User: What surface does this minibinder cover on its target, the S-adenosylmethionine decarboxylase proenzyme from Aquificota?

Target sequence: MAKTLGVHIVADFYGCDSEILKSADKMAEVFEGAVKHANLNKLSSYYHQFEPFGATGVVVISESHLSFHTWPEHGYVAIDVYTCGDHENAFKAFDYIVEKLKPEKIEKEVHFRGVVNEEEEVTFCASVG

Starting binder: HSDDDERSLLEFYRALLGKAKSTDQARYMLRVFENMARDMEPHGMSPETIERLLAAAEALFAEFEERMRRS

Predicted structure:
């Protein structure tokens, strides 16, 4: 019986509140909250504040990650949620981010990665894009 | 200031390496770091600084790899 090792959600958010997207601190609050809400085991994170506004960030979770890059002038955020193992946690994290950013429109793709048989050892789930 | 950003990014990778339990995990972390560093270019970090960051991170990874081999 086959199962997948990980899931990668790639999403474009449109029509988000520019005031949130301008601030690395506000975006960090959203992504740190998503990690906690989804029971993801954070190793470390980095957030960068762009001048005059805008932000990018990444949260590393073992061999997976969440990331974002904002263009506040367009109300736009590029988002990645990649988790190894539990698909439910990827969707929990993603849904939390949607709730906090309240985009008017989302374009999303979901990729299931690494198909294995039940009797095979699970291998490292690489999320290189 | 660009030097402060450079230092902060390298410290981020160094912190990740402090938690890495294998060379494969450290290599994955390197790729995440490299993508983050390259994302800085459109926002004003010079290509020269980005190259310096990438080279420094690769040196840190090589040191980690050597330590794992000896242990």
């Amino acid at each position: 019986m086959a199962k997948t090792l990980g899931v990668h959600i790639v999403a474009d958010f449109y029509g988000c509140d520019s005031e949130i997207l301008k601030s690395a601190d506000k975006m960090a609050e959203v992504f740190e909250g998503a990690v906690k809400h989804a029971n993801l085991n954070k190793l470390s994170s980095y957030y960068h504040q762009f001048e005059p506004f805008g932000a990018t960030g990444v949260v590393v979770i073992s061999e997976s990650h969440l990331s974002f890059h904002t263009w506040p002038e367009h109300g736009y955020v590029a988002i990645d949620v990649y988790t190894c193992g539990d698909h439910e946690n990827a969707f929990k994290a993603f849904d939390y981010i949607v709730e906090k950013l309240k985009p008017e429109k989302i374009e999303k793709e979901v990729h299931f990665r690494g198909v294995v048989n039940e009797e095979e050892e699970v291998t490292f789930c690489a999320s290189v894009g | 200031h660009s030097d402060d950003d450079e230092r902060s990014l390298l410290e981020f990778y160094r912190a990740l390496l402090g938690k890495a339990k294998s060379t494969d995990q450290a290599r994955y972390m390197l790729r995440v770091f490299e993508n983050m560093a390259r994302d800085m270019e459109p926002h004003g970090m010079s290509p020269e600084t980005i190259e310096r960051l990438l080279a420094a991170a690769e040196a840190l990874f090589a040191e980690f790899e050597e330590r794992m081999r000896r242990s």

Advisor: It lies mainly across a set of strands. Binder helix 1 covers target L43 to H48, while helix 2 runs over target V58, H65 and H69 toward F50. Every structure and every effect on binding described here is computed, not measured. Each trial mutates the parent, meaning the best binder so far.

User: Trial 1 is L16→H. The leucine in helix 1 rests against target S44 and V60. What happens?

Advisor: The mutation is predicted to impair binding severely, and the starting design stays the parent. No reliable bound arrangement emerges. A polar ring is probably a poor substitute for leucine against the nonpolar target V60.

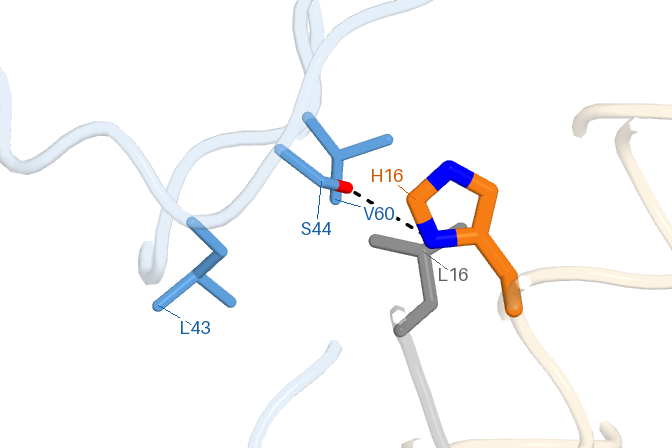
L16→H near target L43, S44 and V60, with the old side chain gray, the new one orange and target residues blue. The close-ups each come from a single predicted structure, whose polar contacts are dashed; the text goes by what most predictions agree on, which may be fewer bonds.

User: Trial 2 is M36→F, in helix 2, where methionine lies over target Y46, G57 and V58.

Advisor: This scores above the parent and is carried forward. Phenylalanine keeps those contacts and adds target T56. Since target G57 has no side chain, it plausibly leaves room for a broad, flat ring to settle onto the strand.

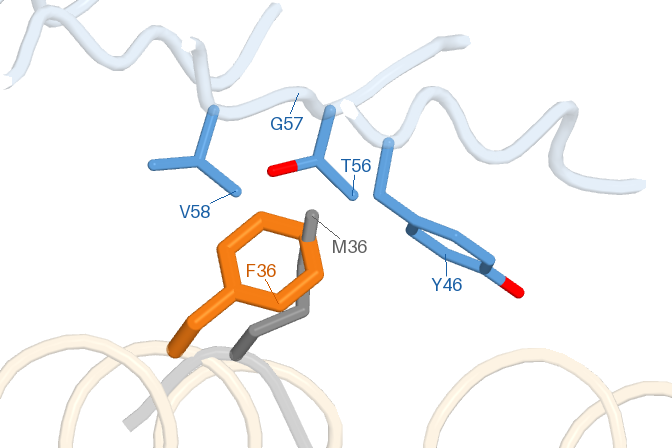
M36→F with target Y46, T56, G57 and V58.

User: What about F36→Y in trial 3, adding a hydroxyl to that ring on target Y46, T56, G57 and V58?

Advisor: Predicted binding is essentially unchanged, so F36 stays. Tyrosine covers the same residues, suggesting that the ring does the work and the hydroxyl is simply tolerated here.

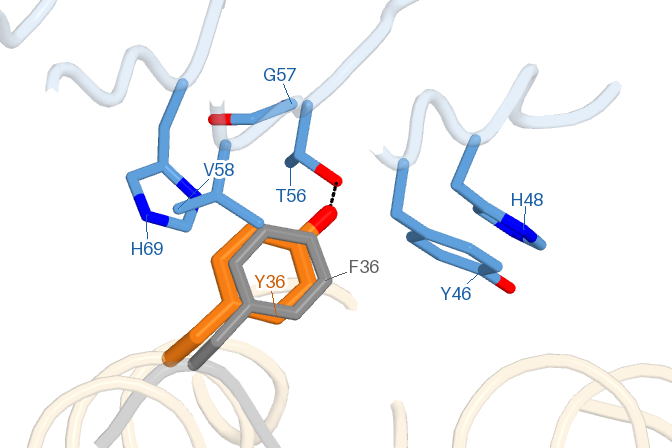
F36→Y among target Y46, T56, G57 and V58.

User: Trial 4 combines A15→D, Y28→N and V32→I. A15 grazes target S44. Y28 sits against target E63 and S64 and hydrogen-bonds to H65, which V32 also touches.

Advisor: The combination is computed to be strongly favorable and becomes the parent. D15 hydrogen-bonds to target S44, and I32 spreads across target V60, S64 and H65. N28 gives up the tyrosine's contacts and meets target F124. The new hydrogen bond and the extra nonpolar bulk at 32 could both help, but their shares cannot be separated.

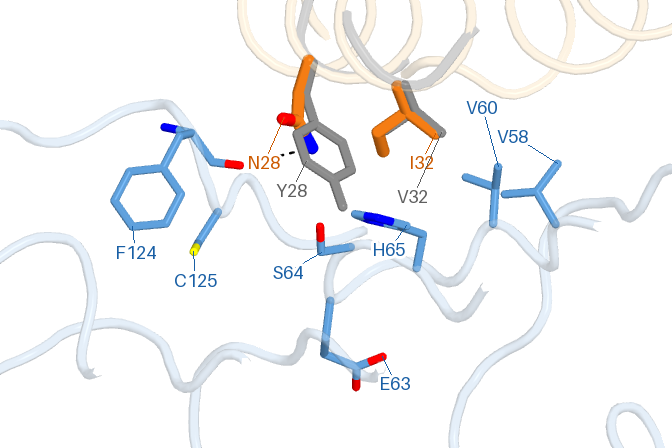
Y28→N and V32→I near target V60, E63, S64, H65 and F124.

User: Trial 5 brings F12→Y, L16→R, M29→V and D39→N. F12 covers target S44, S45, Y46 and V58, and L16 meets target S44 and V60. M29 brushes target L43, while D39 lies against target H69.

Advisor: It scores far below the parent and is dropped. The model cannot place this binder with confidence. Putting a charge beside target V60 is a likely problem, given the histidine result at 16, though the other mutations may contribute.

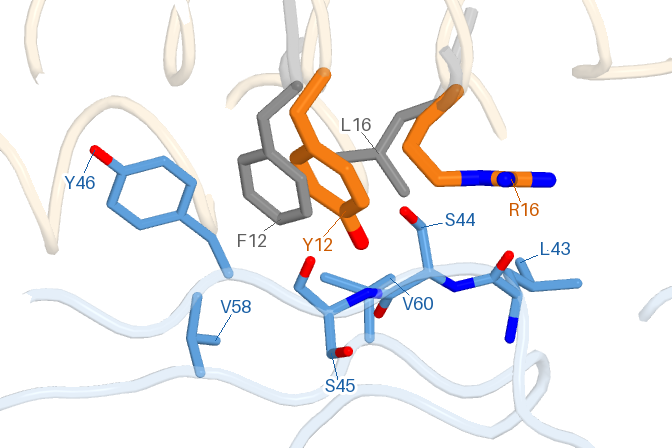
F12→Y and L16→R, laid onto the parent's pose, with target S44, Y46, V58 and V60.

User: Trial 6 has K21→L, D24→R, R31→Y and M40→L. Loop residue K21 has no lasting contact. D24 just reaches target T123 and A126, and R31 skims target S64 and Y82. M40 packs against target H48 and F50.

Advisor: Together they are predicted to impair binding, so the parent stands. L40 keeps target F50 but loses H48, and the other new residues make no stable contact. Branched leucine may not reach between the two rings as methionine does.

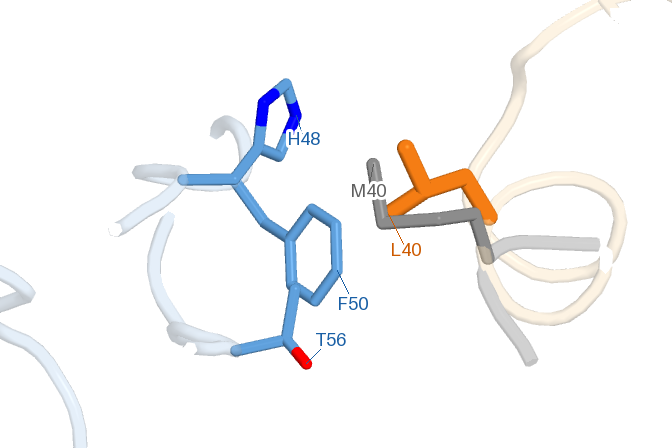
M40→L beside target H48, F50 and T56.

User: How do L16→Y, D24→E and F36→L fare in trial 7? L16 is on target S44 and V60, D24 is at the fringe by target T123 and A126, and F36 spans target Y46, T56, G57 and V58.

Advisor: They are computed to be highly unfavorable and are not kept. No convincing complex forms. Tyrosine may crowd position 16 while leucine takes the flat ring away from 36, and either could be costly.

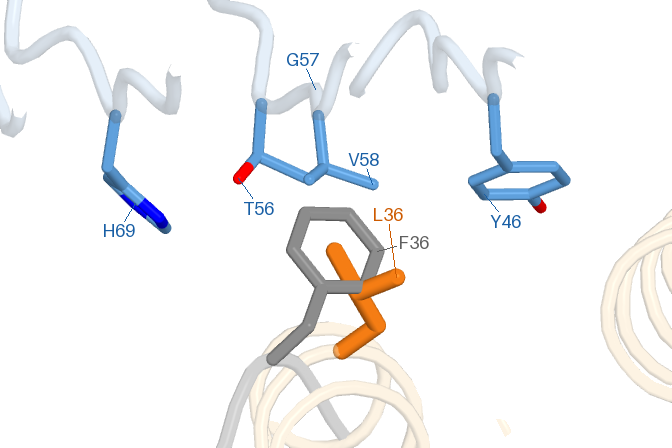
F36→L with target Y46, T56, G57 and V58.

User: Trial 8 tries D5→H, N28→Y and R31→W. D5 touches target H48, N28 touches target F124, and R31 lightly meets target S64 and Y82.

Advisor: The variant scores below the parent and is set aside. H5 contacts target H48 and hydrogen-bonds to Y46, Y28 recovers its earlier contacts, and W31 rests on target H65 and Y82. Binder F36 also gains target H69, but M40 loses target H48 and F50. That loss may outweigh the gains, so added contacts need not mean a better design.

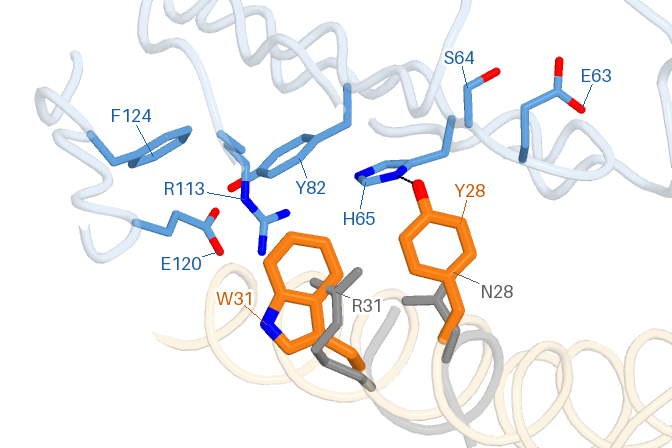
N28→Y and R31→W near target E63, S64, H65 and Y82.

User: Trial 9 makes D24→A, A37→V and D39→S, all in helix 2. D24 grazes target T123 and A126, A37 has no regular partner, and D39 leans on target H69.

Advisor: These are predicted to improve binding, giving a new parent. S39 hydrogen-bonds to target H69, while A24 and V37 have no steady partners and binder M40 slips off target F50. The hydrogen bond may help, as may trading aspartate for helix-friendly alanine, but neither is tested alone.

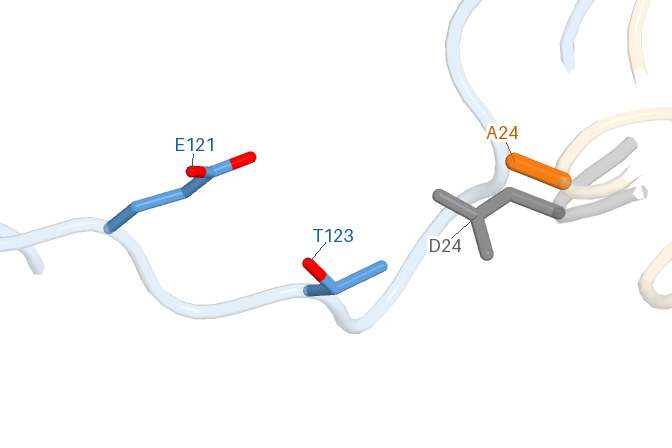
D24→A near target E121 and T123.

User: Trial 10 is L9→Q, D15→T, K21→Y and M40→E. L9 rests on target Y46, D15 hydrogen-bonds to target S44, K21 brushes target V128, and M40 meets target H48.

Advisor: A large drop in predicted binding leaves the parent in place. The binder has no dependable placement. Making both 9 and 40 polar probably weakens packing against the target's rings, and the hydrogen bond from 15 may suffer too.

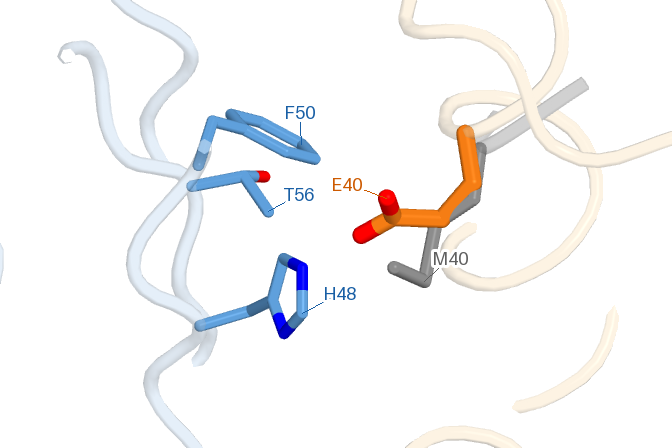
M40→E with target H48, F50 and T56.

User: Trial 11 changes helix 1 with S8→T, L9→M and F12→L. All three original residues touch target Y46, and F12 also covers target S44, S45 and V58.

Advisor: This set is computed to be unfavorable and is discarded. T8 and M9 stay on target Y46, but L12 no longer reaches target V58. Binder L16 picks up target L43 and M40 regains target F50, evidently without compensating. The smaller side chain at 12 is a plausible cause.

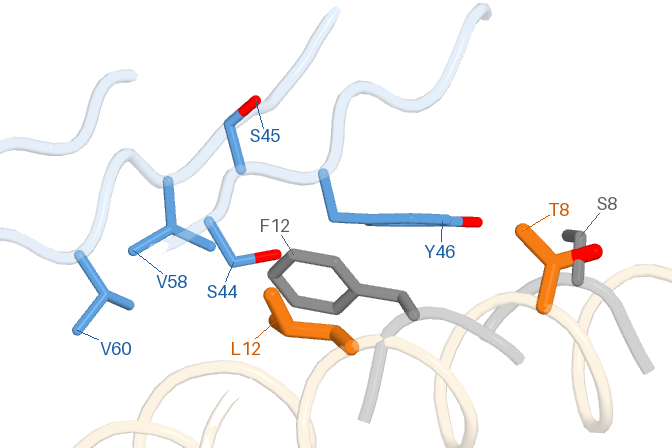
F12→L and S8→T near target S44, S45, Y46 and V58.

User: In trial 12, the mutations are S22→E, R31→K and M40→I. Loop residue S22 has no steady partner, R31 skims target S64, and M40 lies against target H48.

Advisor: It scores about level with the parent, which is retained. I40 still meets target H48, E22 and K31 make no lasting contact, and binder H43 loses its contact with target W71. Another nonpolar residue seems acceptable at 40 when it preserves that packing.

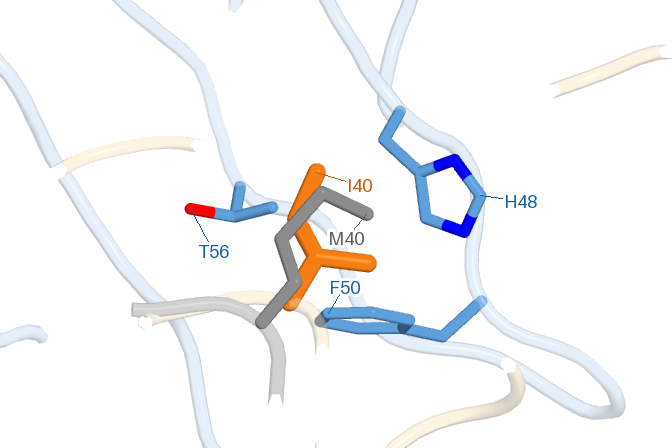
M40→I beside target H48, F50 and T56.

User: Trial 13 introduces L9→Y, L16→F, N28→L and I32→F. At present, L9 touches target Y46, L16 target S44 and V60, N28 target A126, and I32 target V60 and H65.

Advisor: The result falls far below the parent's score and is not adopted. No trustworthy pose is found. Positions 16 and 32 both border target V60, so new rings at both may overfill that space. The other mutations could also be responsible.

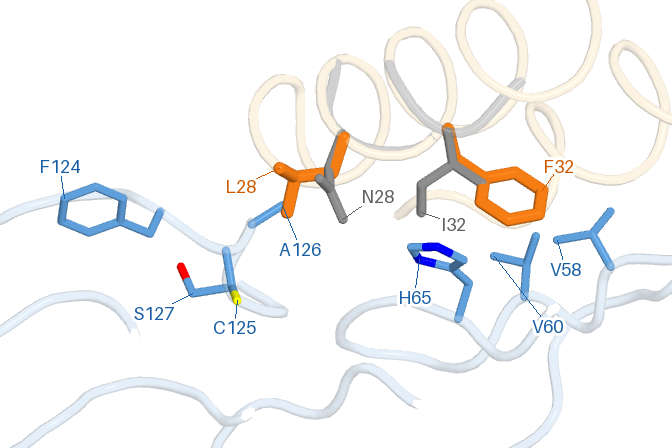
I32→F and N28→L, laid onto the parent's pose, near target V60, H65 and A126.

User: Trial 14 uses D5→T, L9→V, K21→R and M40→T. D5 grazes target Y46 and H48, and K21 grazes target V128. L9 packs against target Y46, and M40 against target H48.

Advisor: The mutations are predicted to impair binding, and none is kept. T5 remains marginal, V9 still touches target Y46, and R21 has no stable contact. T40 only brushes target H48, F50 and T56, so it may be too short. Threonine and valine also tend to suit helices less well than methionine and leucine.

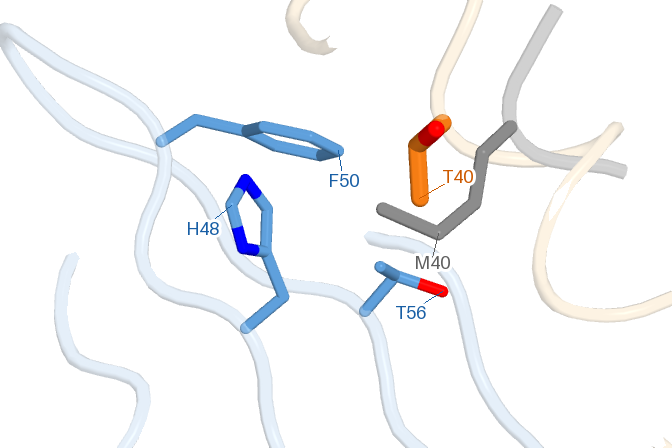
M40→T near target H48, F50 and T56.

User: Trial 15 combines S8→K, N28→H, F36→Y and L53→A. S8 touches target Y46, N28 touches target A126, and F36 covers target Y46, T56, G57 and V58. L53, in helix 3, has no regular target contact.

Advisor: This is computed to be favorable and takes over as the parent. Y36 keeps the ring contacts and hydrogen-bonds to target T56. K8 lies on target Y46, H28 grazes target S64, and A53 stays off the interface. Binder M40 gains target F50, and H43 gains target T56. Since F36→Y alone makes no real difference in trial 3, any benefit from its hydroxyl probably depends on the surrounding mutations.

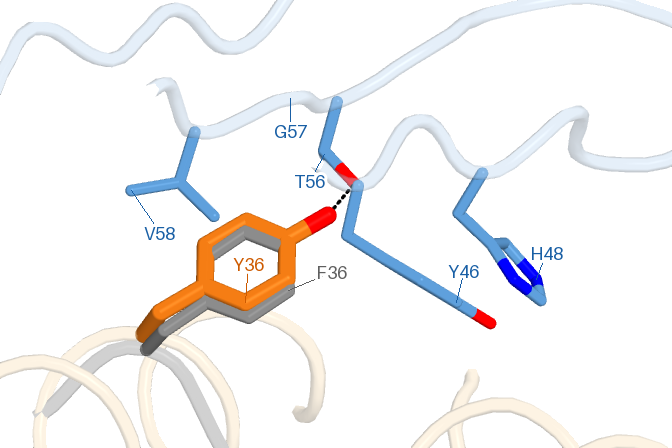
F36→Y with target Y46, T56, G57 and V58.

User: Trial 16 is Y36→G, M40→E, G44→R and M45→L. Y36 has those contacts around target T56, and M40 meets target H48 and F50. In the binder's loop, G44 brushes target F50 and M45 touches target H48.

Advisor: Predicted binding is badly impaired, so the parent carries on. The complex cannot be modelled confidently. Glycine removes a central ring and may loosen helix 2, while glutamate replaces a nonpolar contact with a charge. The loop mutations may add to the damage.

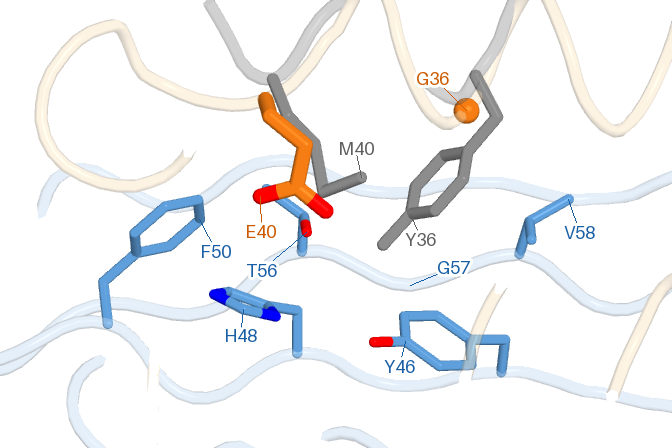
Y36→G and M40→E, laid onto the parent's pose, with target Y46, H48, F50, T56 and V58.

User: Trial 17 has H1→G, D3→E, I32→V and Y36→F. H1 and D3 make no steady contact. I32 sits on target V60 and H65, and Y36 covers target Y46, T56, G57 and V58, hydrogen-bonding to T56.

Advisor: It scores below the parent and goes no further. G1 and E3 remain without partners. V32 loses target V60, and F36 keeps its packing but lacks the hydrogen bond. Either loss could explain the result, even though binder S39 gains a hydrogen bond to target H69.

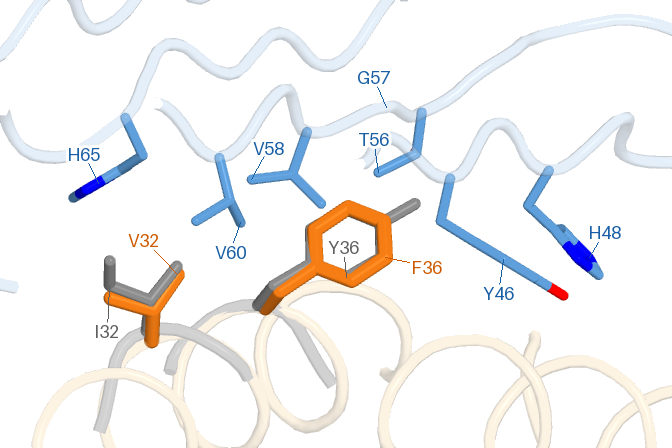
Y36→F and I32→V near target Y46, T56, V60 and H65.

User: Trial 18 is L16→G alone, removing the side chain that meets target S44 and V60.

Advisor: That is computed to be very unfavorable, and leucine stays. G16 only skims target L43 and S44, leaving V60 behind. Binder Y36 and H43 lose packing on target T56, despite new contacts elsewhere, including hydrogen bonds involving backbone atoms. Glycine probably leaves a cavity and weakens the helix. With the histidine result, this suggests that 16 needs a well-fitting nonpolar side chain.

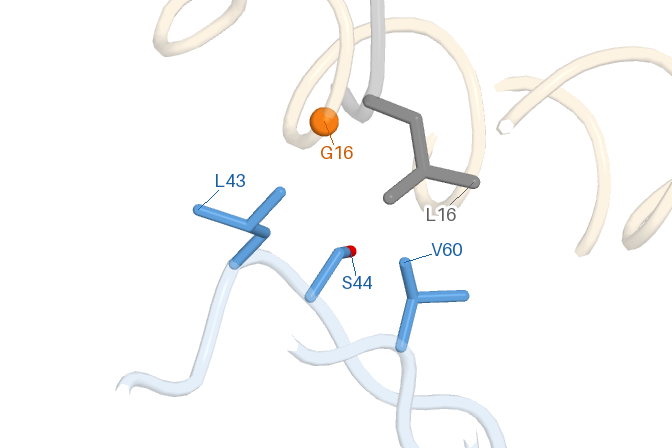
L16→G with target L43, S44 and V60.

User: Trial 19 is L9→Y alone, at the leucine resting on target Y46.

Advisor: The mutation is predicted to impair binding greatly and is not kept. Y9 still touches target Y46, while binder H43 loses target T56 and W71 and gains a hydrogen bond to target H69. The larger ring may shift the binder's seating, but the contacts do not fully explain so large a drop.

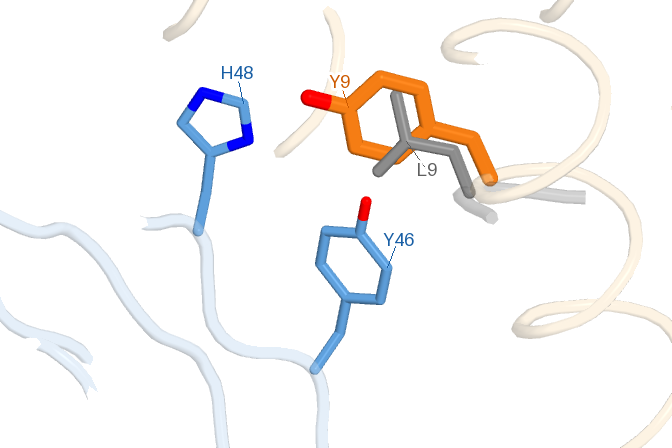
L9→Y beside target Y46 and H48.

User: Which design is best overall, and what does this target want from a binder?

Advisor: The best is the design from trial 15, which also carries mutations from trials 4 and 9. It scores far above the start and has a confidently predicted interface.

Final binder: HSDDDERKLLEFYRDLLGKAKSTAQARHMLRIFENYVRSMEPHGMSPETIERALAAAEALFAEFEERMRRS

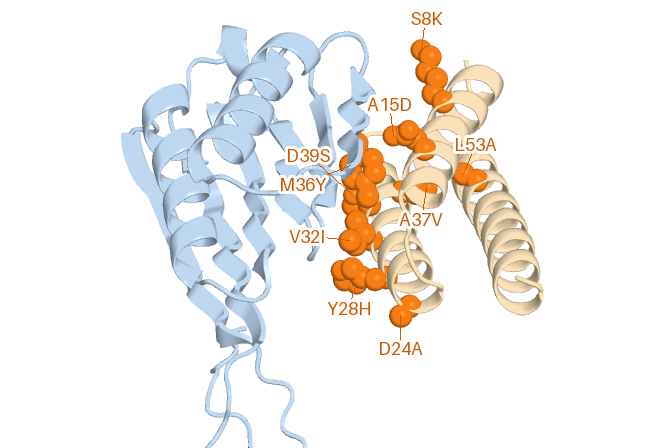
The final complex, with the target pale blue, the binder pale orange and side chains that differ from the start as orange spheres.

The predictions favor a nonpolar core over target Y46, V58 and V60. The clearest evidence, from single mutations, supports leucine at binder positions 9 and 16 and an aromatic ring, phenylalanine or tyrosine, at 36. Combined mutations suggest phenylalanine at 12, isoleucine at 32, and methionine or perhaps isoleucine at 40, against target H48.

Around that core, the best design has hydrogen bonds from binder D15 to target S44, K19 to the backbone of target L43, and Y36 to target T56. Binder K8 flanks target Y46, H43 covers target F50, T56 and W71, and M45 meets target H48. The separate value of these contacts is uncertain.

The predictions argue against histidine or glycine at 16 and tyrosine at 9. Less directly, they disfavor large rings crowded around target V60, smaller side chains at 12, 32 or 36, and short or charged ones at 40.